Reshaping a minibinder against an NTF2 family protein

A lysine on a target loop, offering both a positive charge and a long aliphatic stem, is the most distinctive residue of this site. The target was a nuclear transport factor 2 (NTF2) family protein from Actinomycetes, and the binder was an 88-residue helical miniprotein. Every structure and outcome described here came from computation, not measurement.

Target sequence: MRITVPDDCGNSPRNLLVSQLSVDWAAGNLDDVRAWLADDVRWEVLGDPGRDVEGALSLPRDVQEVEVYTAINHGKAASCNGCLVTPTEQIDFCHVFRFSGVAKTARIVHIRTYLVRS

Starting binder: SNILKMILREYINMLREEMLEFLEELKEEVSEEQREDYEKFRGNLLYMLQDWYDNVEYAEDEEIFELMGDVKDDVKEYVEKFLEKINQ

The two are predicted to dock like this:
Amino acid sequence: MRITVPDDCGNSPRNLLVSQLSVDWAAGNLDDVRAWLADDVRWEVLGDPGRDVEGALSLPRDVQEVEVYTAINHGKAASCNGCLVTPTEQIDFCHVFRFSGVAKTARIVHIRTYLVRS
Amino acid sequence: SNILKMILREYINMLREEMLEFLEELKEEVSEEQREDYEKFRGNLLYMLQDWYDNVEYAEDEEIFELMGDVKDDVKEYVEKFLEKINQ
Repeated sequence: MRITVPDDCGNSPRNLLVSQLSVDWAAGNLDDVRAWLADDVRWEVLGDPGRDVEGALSLPRDVQEVEVYTAINHGKAASCNGCLVTPTEQIDFCHVFRFSGVAKTARIVHIRTYLVRS
Repeated sequence: SNILKMILREYINMLREEMLEFLEELKEEVSEEQREDYEKFRGNLLYMLQDWYDNVEYAEDEEIFELMGDVKDDVKEYVEKFLEKINQ
């Protein structure tokens, strides 16, 4: 899988974290993503109300390329957007994360994911 | 509490002042070829400290001492990474 991230992604540890989480999600490195999820995490994929957390984790398939465009954070919230390329489609994604706190050990308690297929 | 947040903000301010002194000393040690990398490092280090400072408002009381460690570790790791880069 080809990985592209901005050279100037900023030095905020949480921006780097959510960028890496998005890459791990795209790559199918699901244990690395799960390590950051709270036990009671809510993961909402917009437009797909029946999808559970495992379904959201495993949603990317056959990803050939991931590009991260922007990672930002403020307080307990963070967001990362970018694009996945598969053999059959391109998927633009945006994850909005909420963490349980601002310490480095804080876990993710809520994810809202927006997908646009083309 | 507001008192715990104030203590954490003062800690971050102390680190910022220490880093400004370090940055002035480092500026005299870097070569002309390293000047652009130094200016990026300086800007990014100060941005990191400001980002931590701004996030204090959202800290839970039980996080305060962990956050002091987190800020110190981030600063240390970033400084060490740059010093390794320019000494290669």

The binder's second helix lay against target Asn11, Ser12, His74 and Gly75, and the following loop reached Lys76. Its third helix ran along the target loop from Gly101 to Thr105, which carries that lysine, Lys104. Each step made replacements in the binder and compared the result with the baseline, the best design up to that point.

Step 1. L67V shortened a third-helix leucine that packed against target Val102 and Ala103. Predicted affinity increased, and the variant became the baseline. Val67 kept both contacts, while binder Glu63 gained packing against Val102. The smaller hydrophobic side chain may have let the helix settle closer to the loop.

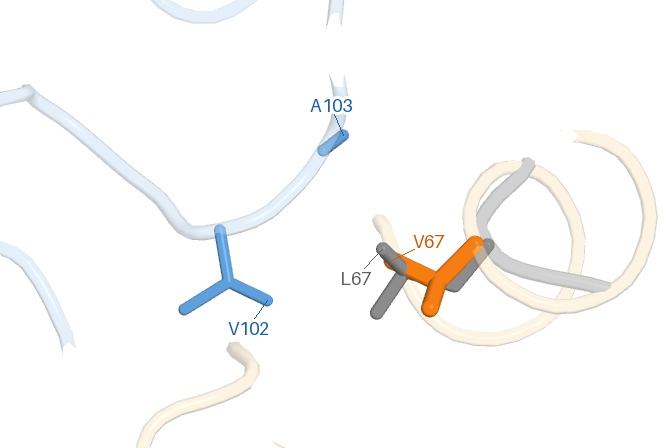
L67V beside target Val102 and Ala103, with the old side chain gray, the new one orange and target residues blue. Each close-up shows one of several predicted models, with close polar atoms joined by dashes; the discussion ignores those that don't recur across predictions.

Step 2. Y47R/W52Y/E60D/D70E changed four contacts together. Binder Tyr47 had packed on target Ser12, Trp52 on Lys104, Glu60 had formed a salt bridge with Lys76, and Asp70 had packed on Lys104 and hydrogen-bonded to its backbone. The combination underperformed in silico and was dropped. Arg47 found no stable partner, and Tyr52 only grazed Pro13 and Lys104. Asp60 and Glu70 preserved the old interactions, with Glu70 also reaching Ala103, but packing by binder Glu63 on Val102 and Asp74 on Lys104 disappeared. No single replacement could be blamed.

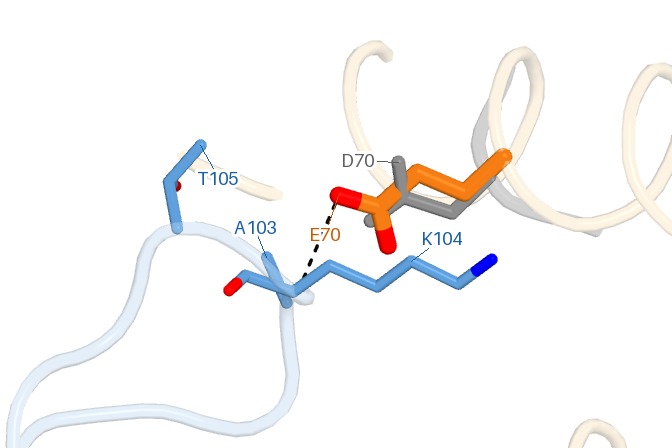
D70E beside target Ala103, Lys104 and Thr105.

Step 3. Y58W enlarged a second-helix ring that packed on target His74 and Gly75 and hydrogen-bonded to His74. Predicted affinity was essentially unchanged, so the baseline kept tyrosine. Trp58 retained the packing without the hydrogen bond, suggesting that a broad aromatic face could suffice here.

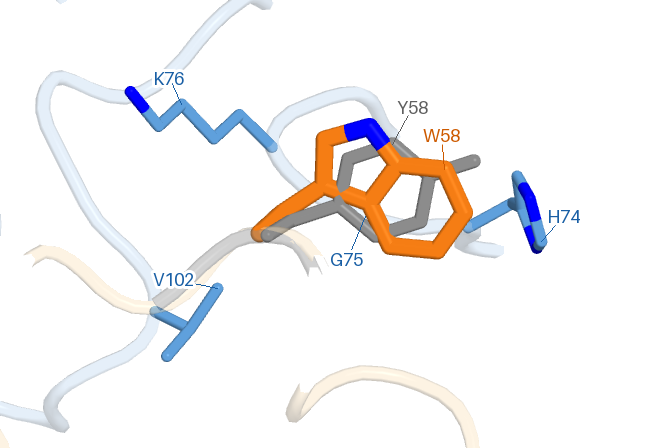
Y58W beside target His74, Gly75, Lys76 and Val102.

Step 4. W52Y, now alone, replaced the second-helix tryptophan resting on target Lys104. The modelled interface improved, and the replacement was carried forward. Tyr52 packed on Pro13 instead, plausibly because aromatic rings sit well against proline. A replacement from an unsuccessful combination had thus helped on its own.

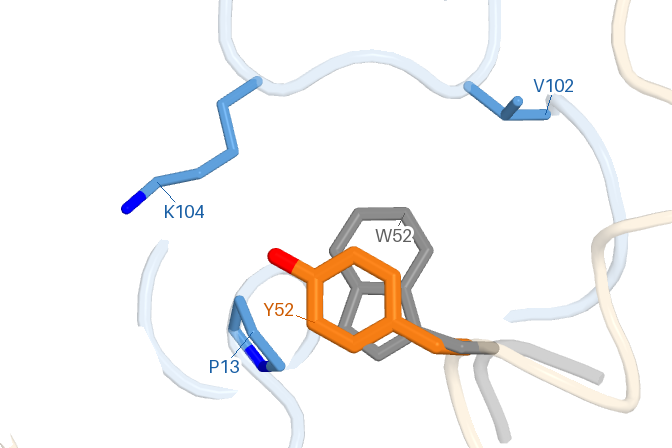
W52Y beside target Pro13, Val102 and Lys104.

Step 5. E60F put an aromatic ring in the binder loop, where glutamate had paired with target Lys76. Predicted affinity was far lower, and the baseline stood. The variant could not be placed reliably on the target. Phenylalanine cannot form a salt bridge, so the loop had probably lost an electrostatic anchor.

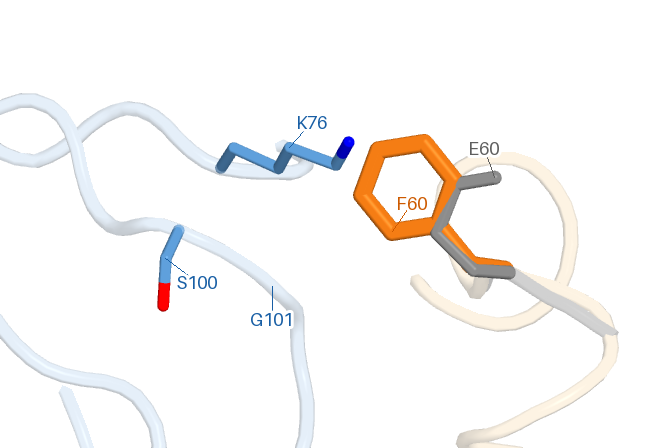
E60F, superimposed on the baseline pose, with target Lys76, Ser100 and Gly101.

Step 6. N55M/E60G/E63M/D70E altered four polar binder residues. Asn55 had hydrogen-bonded to target Asn73 and the Gly75 backbone, and Glu60 had paired with Lys76. Glu63 had packed along Gly101 to Ala103 and bonded to the Val102 and Ala103 backbone, while Asp70 held Lys104. The calculation strongly disfavored the set, which was discarded. No dependable binding mode emerged. The loss of several polar interactions was a likely cause, though their shares could not be separated.

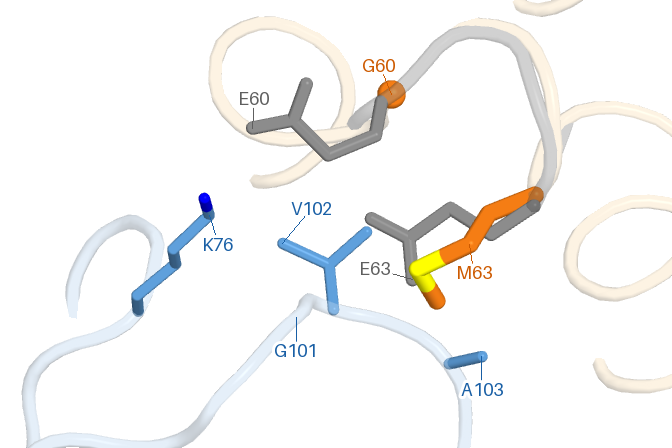
E63M and E60G, superimposed on the baseline pose, with target Lys76, Gly101, Val102 and Ala103.

Step 7. E63L exchanged only the third-helix glutamate that lay along target Gly101 to Ala103 and hydrogen-bonded to the loop backbone. Predicted affinity decreased sharply, and glutamate stayed. The variant's placement was uncertain. Leucine can pack but cannot accept hydrogen bonds from backbone amides, which suggested that this hydrophobic-looking loop needed a polar partner.

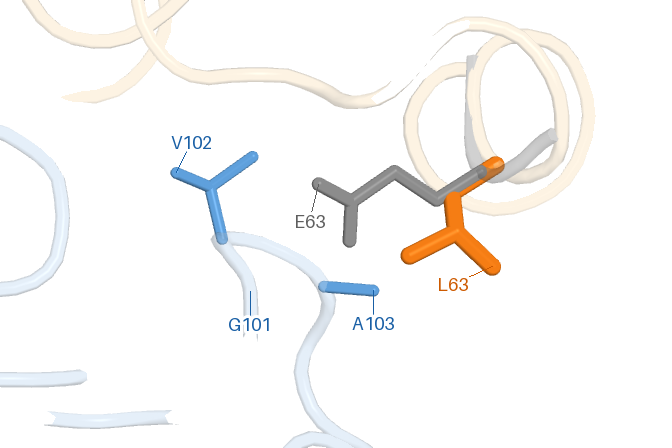
E63L, superimposed on the baseline pose, with target Gly101, Val102 and Ala103.

Step 8. Y47H placed a smaller ring on the second helix, where tyrosine now covered target Gly10, Asn11 and Ser12. The modelled interface deteriorated, leaving the baseline as it was. His47 only brushed those residues, apparently lacking tyrosine's reach and surface.

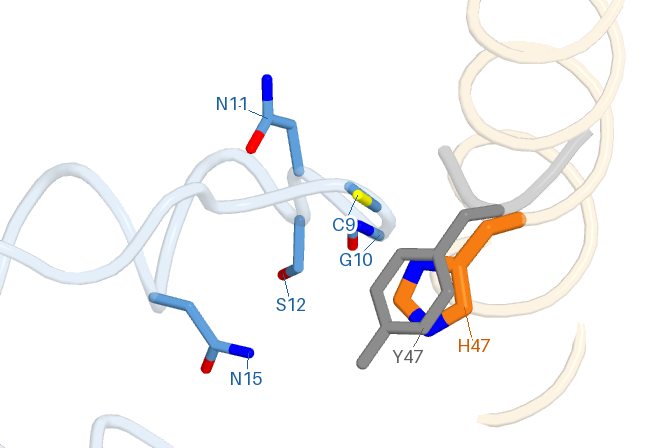
Y47H beside target Cys9, Gly10, Asn11, Ser12 and Asn15.

Step 9. Y58E substituted an acid for the tyrosine that bonded to target His74 and packed on His74 and Gly75. Predicted affinity was lower, and the replacement was rejected. Glu58 touched only Gly75. Since tryptophan had been tolerated without the hydrogen bond, lost ring packing on His74 was the likelier explanation.

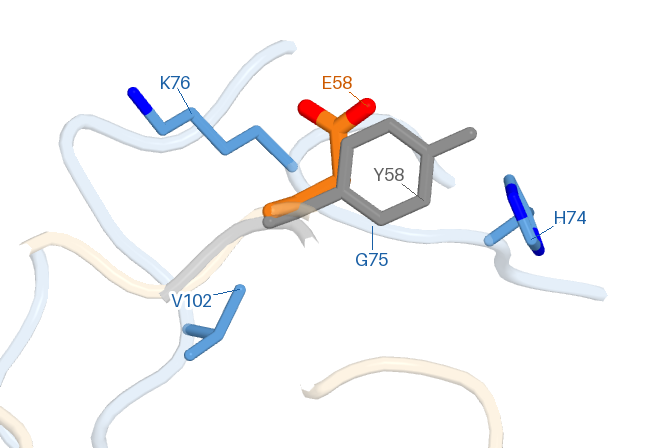
Y58E beside target His74, Gly75, Lys76 and Val102.

Step 10. E60D, by itself, removed one methylene from the loop residue paired with target Lys76. This variant outperformed the baseline in silico and took its place. Asp60 made the same salt bridge, so the contacts did not explain the gain. A shorter side chain may give up less freedom on binding.

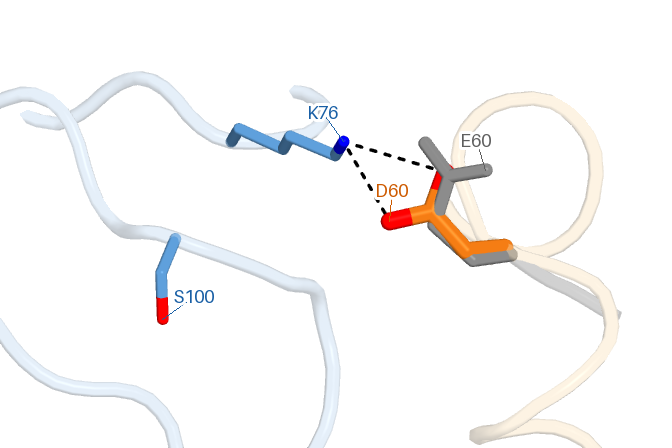
E60D beside target Lys76 and Ser100.

Step 11. F22L/D37A/N44D/E80N spanned all three binder helices. Only Asn44 had a steady target contact, packing on Asn11. Predicted affinity was higher, and all four replacements entered the baseline. Asp44 still packed on Asn11, and the other three remained without steady contacts. Nearby, binder Lys40, the Met48 backbone and Tyr78 gained hydrogen bonds to the backbones of target Asp7, Asn11 and Gly10, respectively. Tyr47 stopped packing on Gly10, and Tyr78 on Asn11. This rearrangement may have produced the gain, but no one replacement could be credited.

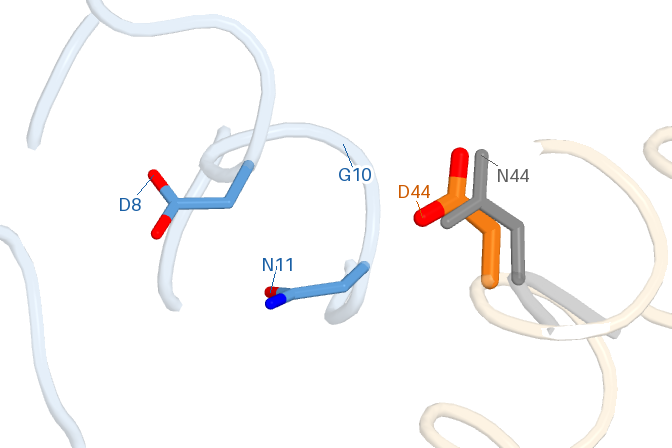
N44D beside target Asp8, Gly10 and Asn11.

Step 12. D74I made a third-helix position hydrophobic, where aspartate had packed on target Lys104 and formed a salt bridge with it. The calculation disfavored the change, and it was not kept. Ile74 packed on Pro13 instead, and binder Glu66 lost its packing on Thr105. The new nonpolar contact apparently did not repay the lost charge pair.

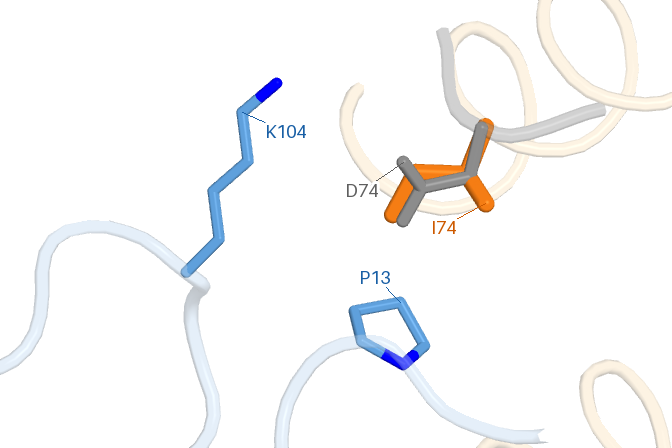
D74I beside target Pro13 and Lys104.

Step 13. Y47Q swapped the ring resting on target Asn11 and Ser12 for a flexible amide. Predicted affinity fell steeply, so tyrosine remained. Gln47 made no lasting contact. Binder Asp51 also lost its hydrogen bond to Asn73, and Glu63 its packing on Val102. Together with the histidine result, this suggested that a large ring helped seat the binder.

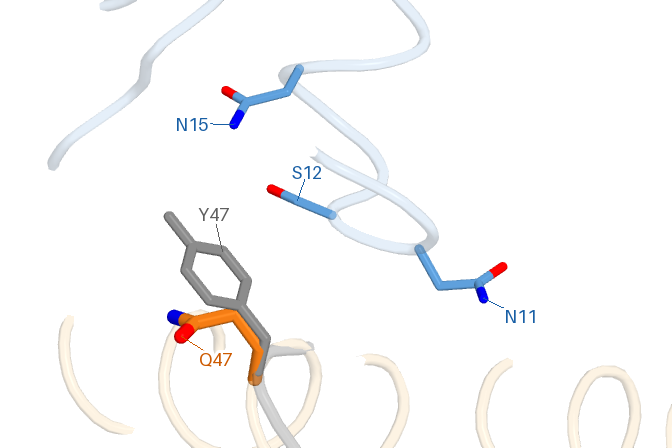
Y47Q beside target Asn11, Ser12 and Asn15.

Step 14. Y47W/Y58L/D60I/E66K touched widely separated contacts. Binder Tyr47 had rested on target Asn11 and Ser12, Tyr58 on His74 and Gly75, and Asp60 had paired with Lys76. Glu66 had packed on Ala103 and Thr105 and hydrogen-bonded to Thr105. The variant badly underperformed in silico and was set aside. It yielded no trustworthy complex. Removing two acids near target lysines may have contributed, but the effect of Trp47 or Leu58 alone remained unknown.

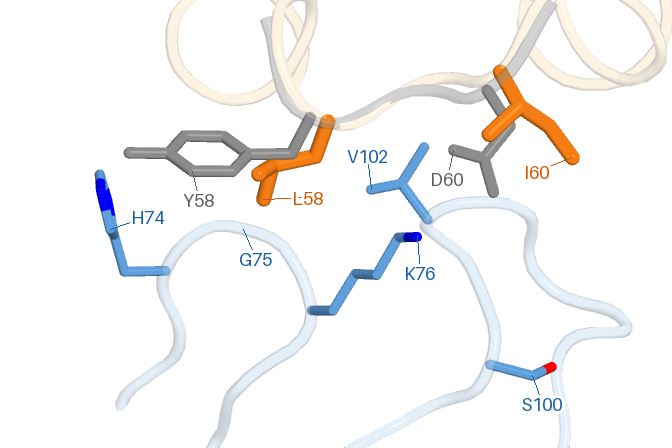
Y58L and D60I, superimposed on the baseline pose, with target His74, Gly75, Lys76, Ser100 and Val102.

Step 15. E66K isolated the charge reversal at the third-helix residue contacting target Ala103 and Thr105. Predicted affinity was much lower, and the baseline was retained. Again the binder had no well-defined position. Lysine cannot accept a hydrogen bond from Thr105 and might be repelled by Lys104. This replacement alone could have accounted for the previous result.

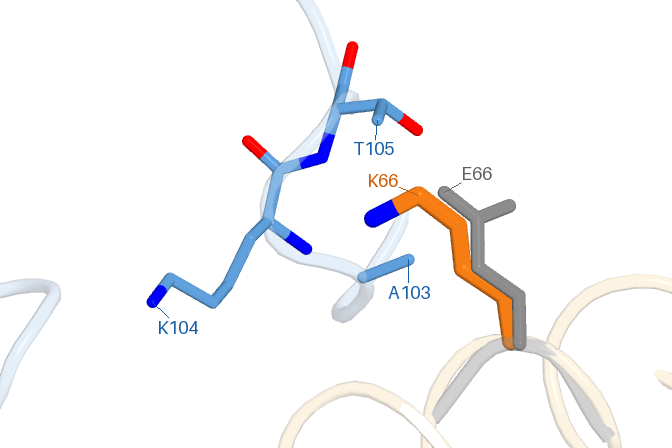
E66K, superimposed on the baseline pose, with target Ala103, Lys104 and Thr105.

Step 16. D74F introduced a ring in place of the aspartate paired with target Lys104. The modelled interface deteriorated markedly, and aspartate was kept. Phe74 scarcely reached Pro13. Binder Lys40 and Met48 lost their hydrogen bonds to the target backbone, and Asp44 left Asn11, although Met48 gained packing there. Beyond removing the salt bridge, as isoleucine had, the bulkier ring may have displaced the neighboring helix.

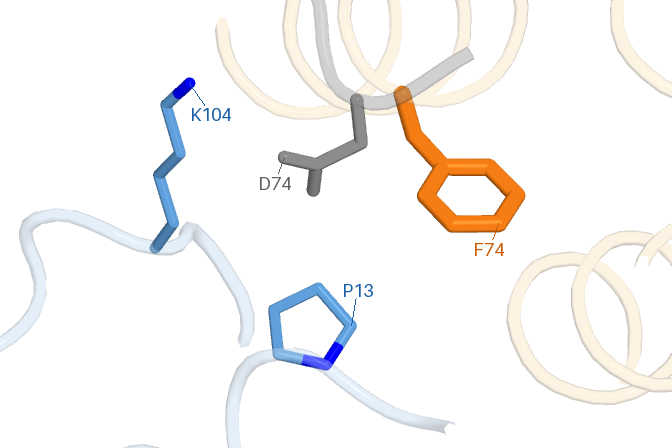
D74F beside target Pro13 and Lys104.

Step 17. D51P put proline within the second helix, where aspartate packed on target Ser12 and hydrogen-bonded to Ser12 and Asn73. It was heavily disfavored by the calculation and was not adopted. Pro51 held no steady contact, the Lys40 and Met48 hydrogen bonds vanished, and Met48 came off Pro13. Proline probably both removed a polar bridge and distorted the helix.

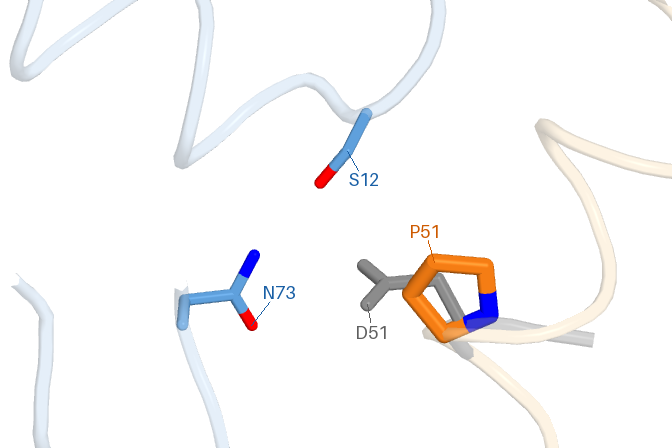
D51P beside target Ser12 and Asn73.

Step 18. D51E/Y52N/E66Q/D74T altered the binder residues that held target Ser12 and Asn73, Pro13, Ala103 and Thr105, and Lys104, respectively. Predicted affinity decreased greatly, and the baseline was unchanged. No credible arrangement of the two proteins was found. Although all four new residues were polar, the set gave up a ring and two negative charges, and the individual effects were unresolved.

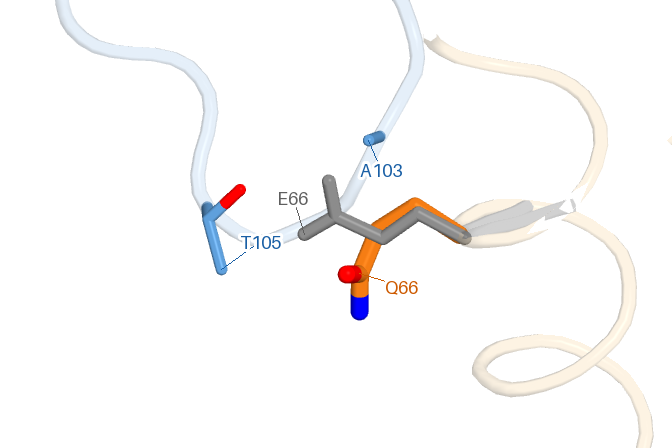
E66Q, superimposed on the baseline pose, with target Ala103 and Thr105.

The best design was the baseline from step 11, carrying F22L/D37A/N44D/W52Y/E60D/L67V/E80N. Its predicted affinity was far higher than that of the starting binder, and its interface was modelled with confidence.

Final binder: SNILKMILREYINMLREEMLELLEELKEEVSEEQREAYEKFRGDLLYMLQDYYDNVEYADDEEIFEVMGDVKDDVKEYVNKFLEKINQ

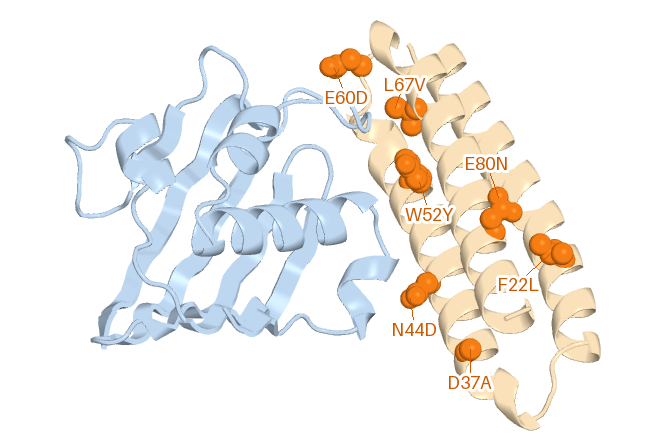
The final complex, with the target pale blue, the binder pale orange and side chains that differ from the start as orange spheres.

Overall, the predictions favored acidic binder residues facing the target's lysines and loop backbone: Asp60 for Lys76, Asp74 for Lys104, Glu63 for the Val102 and Ala103 backbone, and Glu66 for Thr105. They favored aromatic rings on the nearby surfaces, with Tyr47 on Asn11 and Ser12, Tyr52 on Pro13, and tyrosine or tryptophan at position 58 on His74 and Gly75. A compact hydrophobic Val67 suited Val102 and Ala103. Binder Asp51, Asn55 and Asp70 supplied further hydrogen bonds, though the latter two were never changed alone, and Lys40, Met48 and Tyr78 bonded to the target backbone between Asp7 and Asn11. The changes to avoid, according to the calculations, were hydrophobic residues at binder positions 60, 63 and 74, lysine at 66, smaller or nonaromatic side chains at 47, glutamate at 58, and proline at 51.